Target, a cupin domain-containing protein from Micrococcales annotated as an (S)-ureidoglycine aminohydrolase: MSAGGESAADEAAAVTGAGGVTGMQPGSVVHARGASLSHEPVEGWQKVSGEPTTAAHELGAFAGTEFGLWEMSAGSMLDVEADEVFLVIGGTATVEFLEPELPSIDLEPGSIVRLGEGMRTRWTVTGAPLRKLYVVEGGE

Starting binder, a nanobody numbered sequentially along its chain: QVQLVESGGGLVQAGGSLRLSCAASGSYVRYNIMGWYRQAPGKQRELVAAIFGGDITYYADSVKGRFTLSRDNAKNTVYLQMNSLKPEDTAVYYCNVYRLQRYWGQGTQVTVSS

Predicted starting complex, target first:
């Protein structure tokens, strides 16, 4: 038995996973609002205004799905969507649907949204950062 | 963890052909965008070709008609057939896949001699 597992490293290990098994196991918890995410600038074809960045981190898989956290900083970007359901944890934004054309939606914490594979969208984050829990089709 | 395994680079004479492949493994059944970027010495990385959902493709003007992108969804693999290669095509070619975030291969060198 080791003395490990009582310090600040515990939460980081739970988020990243290690060894041959990745992701959350039954009984585990991640506190989504406080989790640290690594951002990267959006690609040139995505940038509409500002200097938006995004982050995504897989938390786990179950029942043929993958779930995790995604986040976008202030700014506006184009995106191509996965078949997905998401719940907004924090922030505010507007999503415009460019193809197919649908009425735009405004997001706030608690918003639940259904996206279709291949939808082309424009995201504008006004209350940064916008953070969401996503669920998508996973591997296998 | 998403892993990208690239192959098919190498040295070829101008006018020749190469076929790059990139197999994606890890968390996702499929990716919304799969494709290739390249970076020549002293230049910025540029998008060469990409395939989007609905099988919509993009090609940079410099490669249209010479390069063909295809994918095998069962293997989660994207291929870049490069024909009529020119010395200007010399670069490191990076596989790129996207679903929620970007994942990059380590790159494969393509060198086109005159």
């Amino acid at each position: 038995m080791s003395a490990g597992g009582e310090s600040a490293a515990d939460e980081a290990a739970a988020v990243t996973g290690a060894g041959g098994v990745t992701g959350m196991q039954p009984g585990s918890v991640v506190h989504a609002r406080g989790a640290s995410l690594s951002h990267e600038p959006v690609e040139g074809w995505q940038k509409v205004s500002g200097e938006p960045t995004t982050a995504a981190h897989e938390l786990g898989a179950f029942a043929g799905t993958e779930f995790g956290l995604w986040e976008m900083s202030a700014g506006s970007m184009l995106d191509v969507e996965a078949d997905e359901v998401f719940l907004v944890i924090g922030g505010t934004a507007t999503v415009e649907f460019l193809e197919p054309e649908l009425p735009s939606i405004d997001l706030e914490p608690g918003s639940i949204v259904r996206l279709g594979e291949g939808m082309r969208t424009r995201w504008t984050v006004t209350g940064a950062p916008l953070r969401k829990l996503y669920v998508v089709e996973g591997g296998e | 963890q998403v892993q990208l395994v690239e192959s098919g680079g190498g040295l070829v004479q101008a006018g020749g052909s190469l076929r790059l492949s990139c197999a994606a493994s890890g968390s996702y059944v499929r990716y919304n965008i799969m494709g290739w970027y390249r970076q020549a010495p002293g230049k910025q990385r540029e998008l060469v070709a990409a395939i989007f959902g609905g099988d919509i493709t993009y090609y940079a003007d410099s490669v249209k008609g010479r390069f063909t992108l295809s994918r095998d969804n069962a293997k989660n693999t994207v291929y870049l057939q490069m024909n009529s290669l020119k010395p200007e095509d010399t670069a490191v070619y990076y596989c790129n896949v996207y679903r929620l975030q970007r994942y990059w291969g380590q790159g494969t060198q393509v060198t086109v001699s005159s």

The site is acidic. Target E43, E66, D79, E117 and E137 lie among the hydrophobic side chains of W45, W70, V80, Y134 and V136, and the binder meets them mainly with CDR1 and CDR3. All structures and effects on binding here are computed, not measured. Each variant is made from, and compared with, the parent sequence, the best design so far.

## Variant 1

Carrying F52→Y + I56→Q + Y98→S + R102→S, the binder is predicted to bind worse than the parent sequence. In the parent, binder Y98 hydrogen-bonds to target Q46 and D79, R102 forms a salt bridge with target E43, and F52 rests on target V80. Serines probably lack the reach for those polar contacts, but the variant cannot be placed reliably.

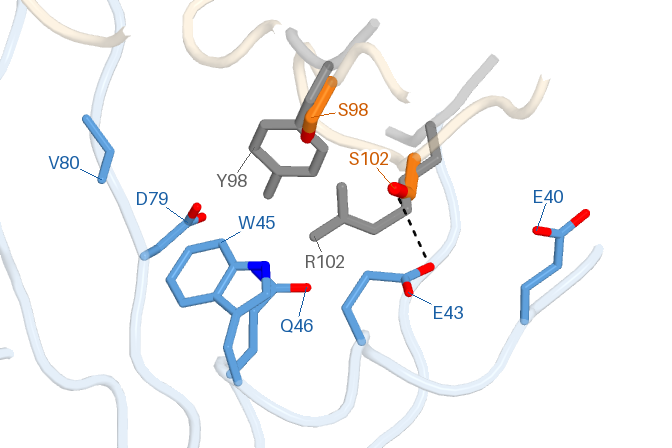
R102→S and Y98→S near target E43, Q46 and D79, with old side chains gray, new ones orange and target residues blue. These views use one predicted model apiece and draw its polar contacts as dashes; a bond that most other predictions lack is treated as absent in the text.

## Variant 2

As for N32→H + Q101→G, the binder ends up binding worse in the model. Binder N32 (CDR1) and Q101 (CDR3) hydrogen-bond to the backbone of target E81 and A56, respectively. Histidine may crowd the first spot, and glycine leaves no side chain at the second, though the new pose is uncertain.

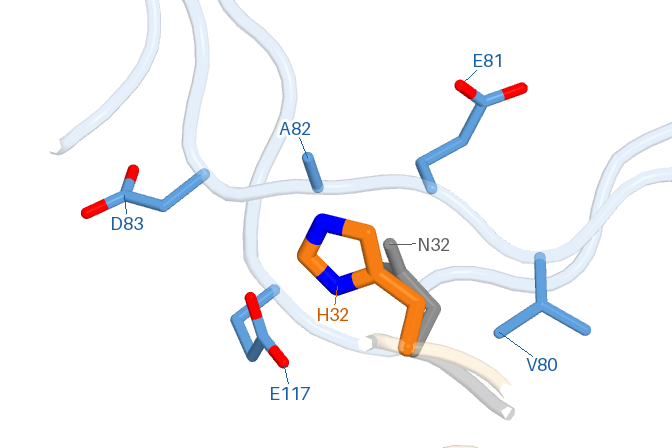
N32→H near target V80, E81 and A82.

## Variant 3

The S27→R + Y28→F + N32→G + Y98→F variant's predicted affinity sinks below that of the parent sequence. Each mutation removes a hydroxyl or amide, from residues that hydrogen-bond to target E58, E66, E81 and Q46/D79, respectively. No dependable pose emerges to show which loss matters.

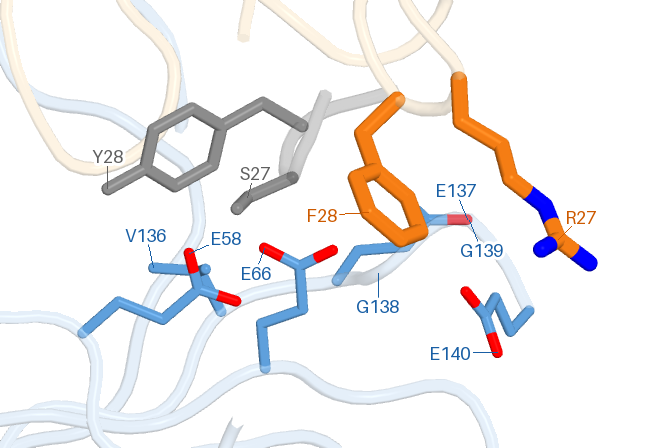
Y28→F and S27→R near target E58, E66 and G139.

## Variant 4

N32→P + R99→D in the binder: likely a poorer binder than the parent sequence, by prediction. Binder R99 pairs with target E117, so aspartate would bring like charges together, while proline cannot donate the hydrogen bond N32 makes. Both explanations are inferences, as the placement is unresolved.

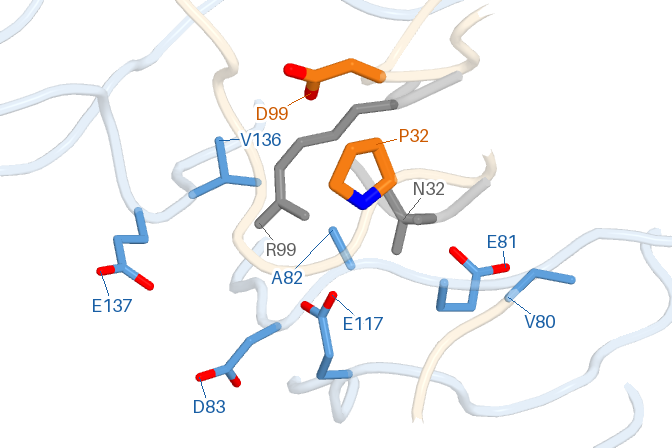
R99→D and N32→P laid onto the parent's pose, near target E81, A82 and E117.

## Variant 5

After V29→S + I56→L + R99→Y + L100→K, the binder is expected to lose affinity. The R99 charge goes, and lysine replaces a leucine that lies against target W70, Y134 and V136. Binder V29, beside target E137–G139, also shrinks. Without a trustworthy pose, these effects cannot be separated.

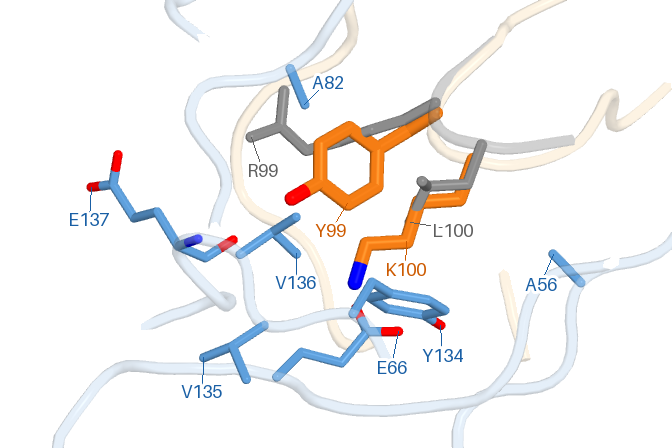
L100→K and R99→Y laid onto the parent's pose, near target A82, Y134 and V136.

## Variant 6

Predicted affinity for the target after S27→I + F52→M: reduced. Isoleucine lacks the hydroxyl that binder S27 offers target E58, and flexible methionine may cover target V80 less well than the CDR2 phenylalanine. The model settles on no clear arrangement.

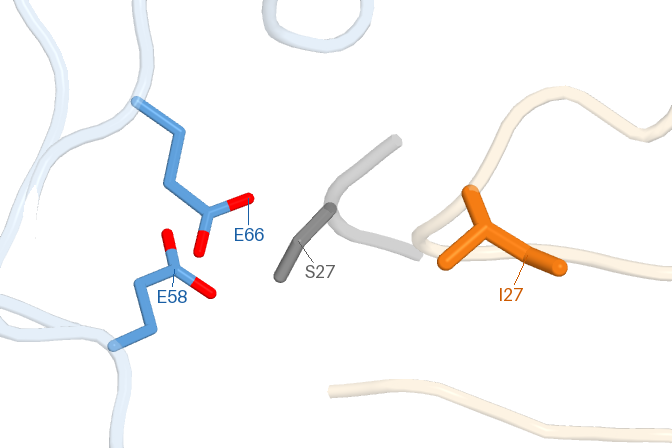
S27→I laid onto the parent's pose, near target E58 and E66.

## Variant 7

Carrying S27→R + L100→E, the binder is modelled as binding worse than the parent sequence. Glutamate at binder 100 would put a negative charge against the target's aromatic patch, near E84. That is a plausible cost, but the pose is unreliable and S27 also changes.

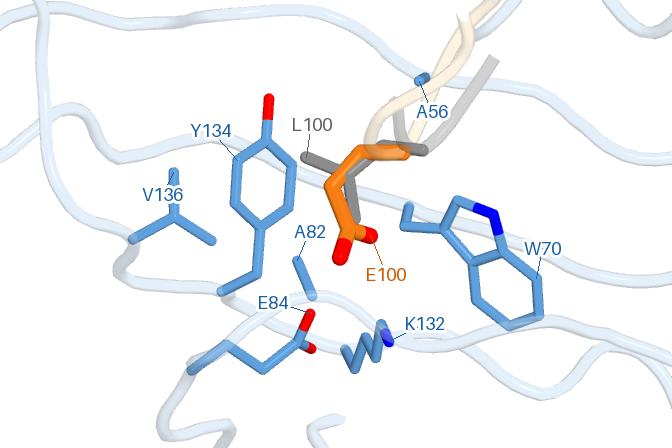
L100→E near target W70, E84 and Y134.

## Variant 8

As for Y28→A + I56→V, the binder ends up with about the same predicted affinity. Binder 28 leaves target E66 and V136 for E140, and S27 loses its bonds to target E58 and G139, while R99 gains one to the backbone of target E137. Binder 56 merely grazes target R120 as isoleucine and drifts free as valine. Both original side chains look dispensable, but the parent stays.

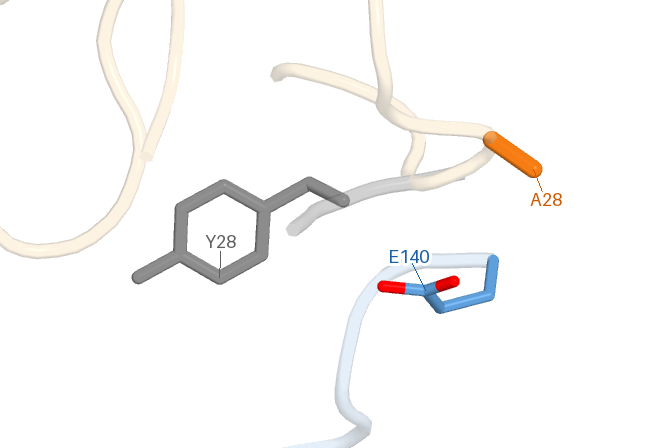
Y28→A near target E140, with the old binder laid onto the new pose.

## Variant 9

The R30→K + R102→G variant's computed affinity falls below that of the parent sequence. Binder R30 and R102 form salt bridges with target E137 and E43. Lysine keeps the charge, whereas glycine drops the side chain and may loosen CDR3. The pose is too uncertain to confirm this.

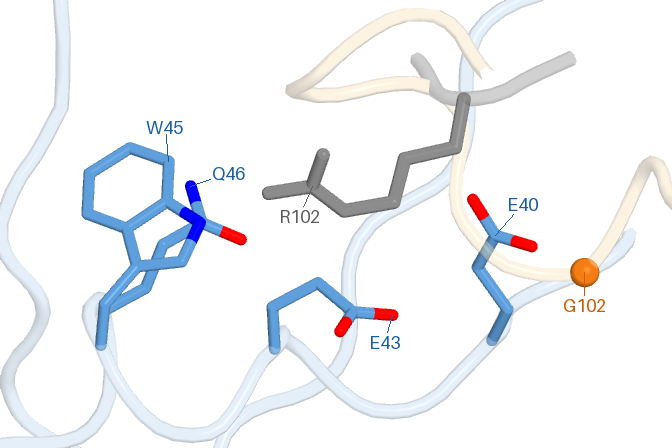
R102→G laid onto the parent's pose, near target E43 and Q46.

## Variant 10

G54→L + Q101→R in the binder: likely a better binder than the parent sequence, by prediction. Binder R101 still lies on target A56 but loses glutamine's hydrogen bond, and L54 finds no stable partner. N32 gains a bond to the backbone of target V80, while S27, Y98 and L100 shed contacts. These changes hardly explain the gain, though positive charge may suit the acidic site. This becomes the parent.

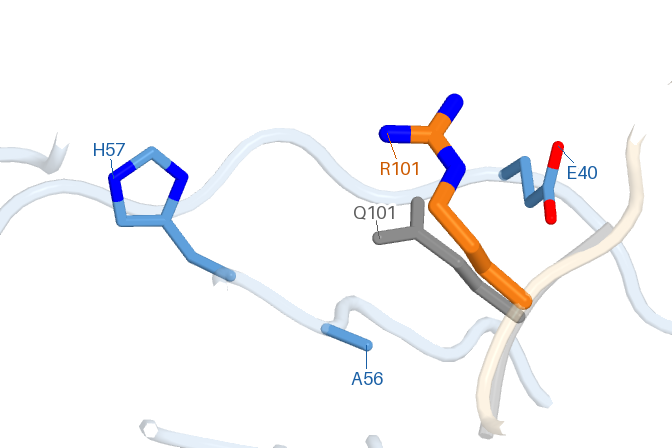
Q101→R near target E40, A56 and H57.

## Variant 11

After Y28→N + R101→E, the binder is expected to show a large loss in affinity, and it has no credible pose. Binder Y28 only brushes target E66 and G139 in this parent and has already proved replaceable. Suspicion therefore falls on the charge reversal at 101, though it is not isolated.

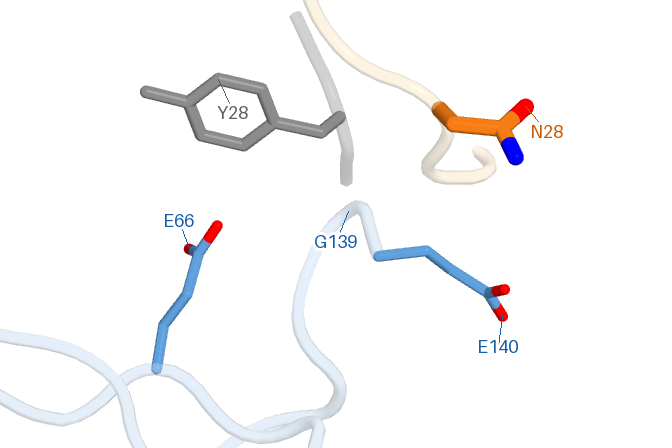
Y28→N near target E66, G139 and E140.

## Variant 12

Predicted affinity for the target after Y28→K + R102→S: about unchanged. Binder K28 just skims target G139. S102 replaces the salt bridge to target E43 with a hydrogen bond, and Y98 picks up target W45 and Q46. Arginine at 102 appears unnecessary here. The parent is kept.

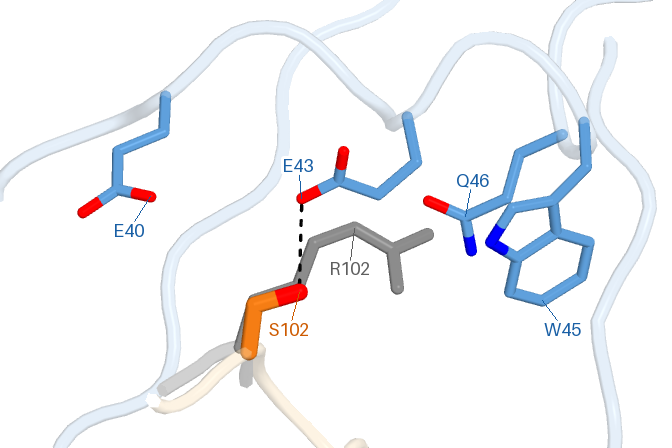
R102→S near target E40, E43 and Q46.

## Variant 13

Carrying N32→T + R102→N, the binder is predicted to bind better than the parent sequence. Binder T32 trades asparagine's hydrogen bonds to the target backbone for packing on V80 and A82, a snug role for a small branched residue. N102 sits loosely by target E40 and E43, and Y98 regains its bond to target Q46. Both mutations are carried forward.

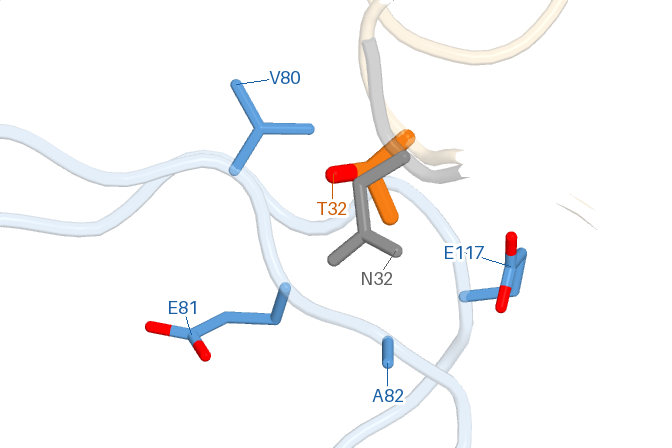
N32→T near target V80, E81 and A82.

## Variant 14

As for R99→I + L100→W, the binder ends up with weaker predicted binding. Binder W100 extends beyond target Y134 and V136 to W70 and E84. However, I99 loses arginine's bond to the backbone of target E137, and binder R30 loses its salt bridge to that residue. The extra packing apparently does not make up for the polar losses.

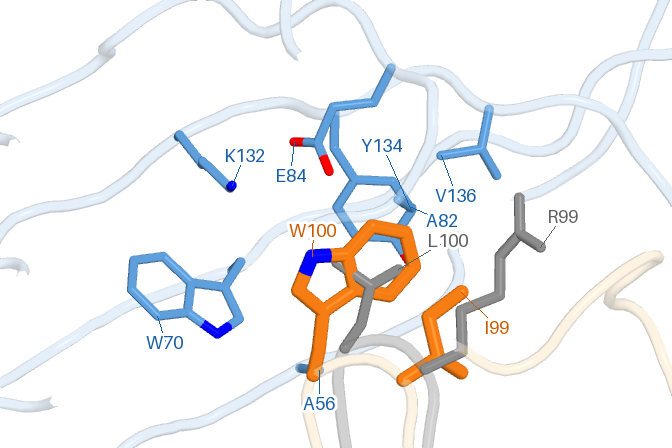
L100→W and R99→I near target W70, A82, Y134 and V136.

## Variant 15

The R30→S + I56→A variant's modelled affinity stays level with that of the parent sequence. Binder 30 gives up salt bridges to target E117 and E137, and A56 of the binder still just grazes target R120. Those bridges seem to contribute little overall. The parent is unchanged.

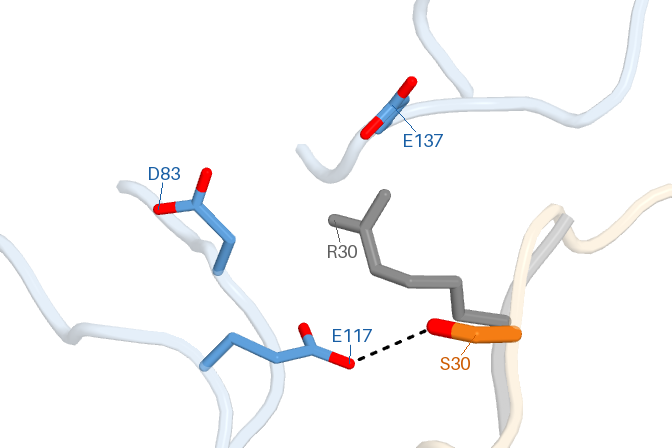
R30→S near target E117 and E137.

## Variant 16

Y28→R + I33→K in the binder: likely a better binder than the parent sequence, by prediction. Binder R28 leaves target E66 and hovers by G139 and E140, while R99 now forms a salt bridge with target E66. K33 lies on target W45 as isoleucine did, and F52 and Y98 add packing on target V80 and W45. The added positive charge may also help. Both mutations stay.

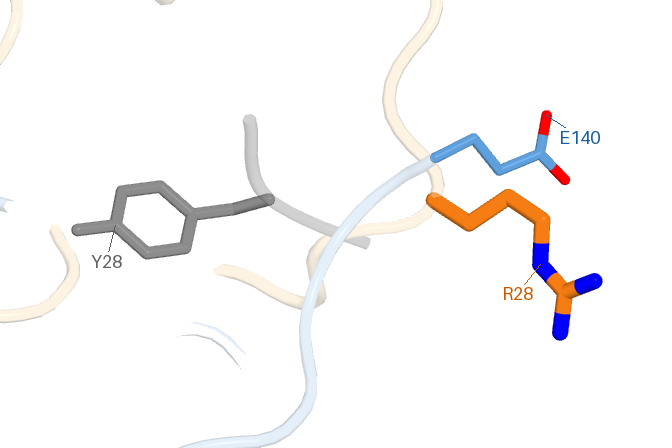
Y28→R near target E140, with the old binder laid onto the new pose.

## Variant 17

After R28→K + V29→S + G53→A + L100→H, the binder is expected to gain affinity. Binder H100 keeps leucine's packing on target W70 and Y134, and adds a hydrogen bond to E84 and a backbone-mediated one with W70. A small polar ring seems suited to this aromatic patch with an acidic edge. S29 bonds to target E66, K28 settles on target E140, and A53 nudges target G118, where L54 now packs. All four share the credit and enter the parent.

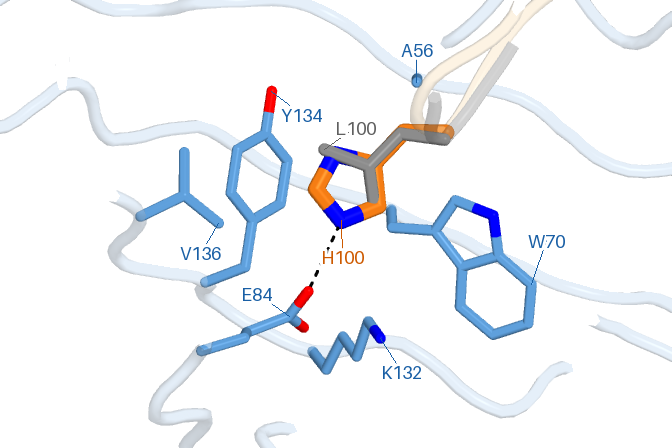
L100→H near target W70, E84 and Y134.

## Variant 18

Predicted affinity for the target after T32→Y + F52→M + I56→V + R99→S: sharply reduced. Binder S99 loses arginine's hold on target E66, A82, V136 and E137. Bulky Y32 keeps target A82 but loses V80, and Y98 lets go of target D79. M52 and V56 retain the old contacts, which points toward positions 99 and 32.

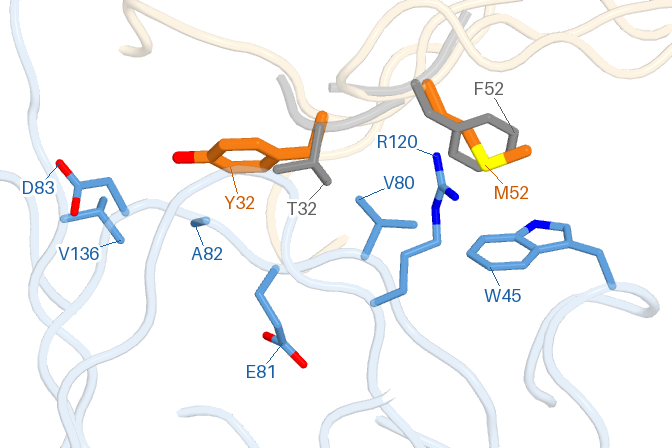
F52→M and T32→Y near target W45, V80 and A82.

## What the target wants

The best design is variant 17: QVQLVESGGGLVQAGGSLRLSCAASGSKSRYTKMGWYRQAPGKQRELVAAIFALDITYYADSVKGRFTLSRDNAKNTVYLQMNSLKPEDTAVYYCNVYRHRNYWGQGTQVTVSS

It carries Y28→K + V29→S + N32→T + I33→K + G53→A + G54→L + L100→H + Q101→R + R102→N. It is predicted to bind far better than the starting binder, with a confidently modelled interface.

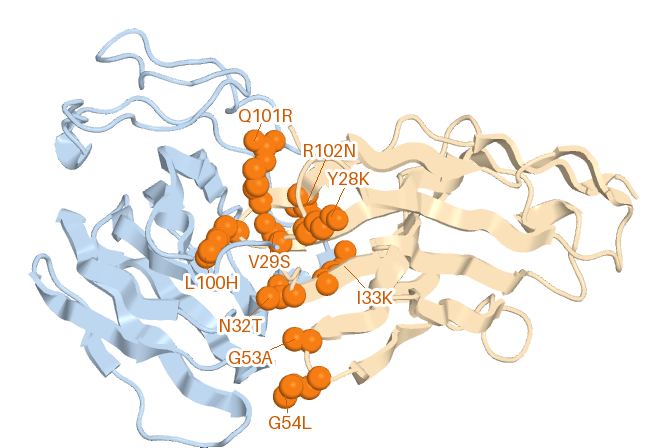
The final complex, with the target pale blue, the binder pale orange and side chains that differ from the start as orange spheres.

The predictions favor a positively charged binder anchored by CDR3. Binder Y98 supplies a ring for target W45 and hydrogen bonds to Q46 and D79, and R99 reaches target E66 and the E137 backbone. Every variant replacing either fares worse, though always alongside other mutations. H100 serves both target W70/Y134 and E84, and R101 covers target A56.

Around this core, the predictions favor small polar residues at binder 29 and 32, facing target E66 and V80/A82, and K33 and F52 over target W45 and V80. Framework Y37, R45 and W104 of the binder surround target E43. Binder positions 28, 30, 56 and 102 look more tolerant, with a basic residue at 28 and a small polar one at 102 in the best design.

The predictions argue against acidic residues at binder 99–101, glycine at 101 or 102, and bulky rings or proline at 32. Since every variant combines mutations, these remain inferred preferences.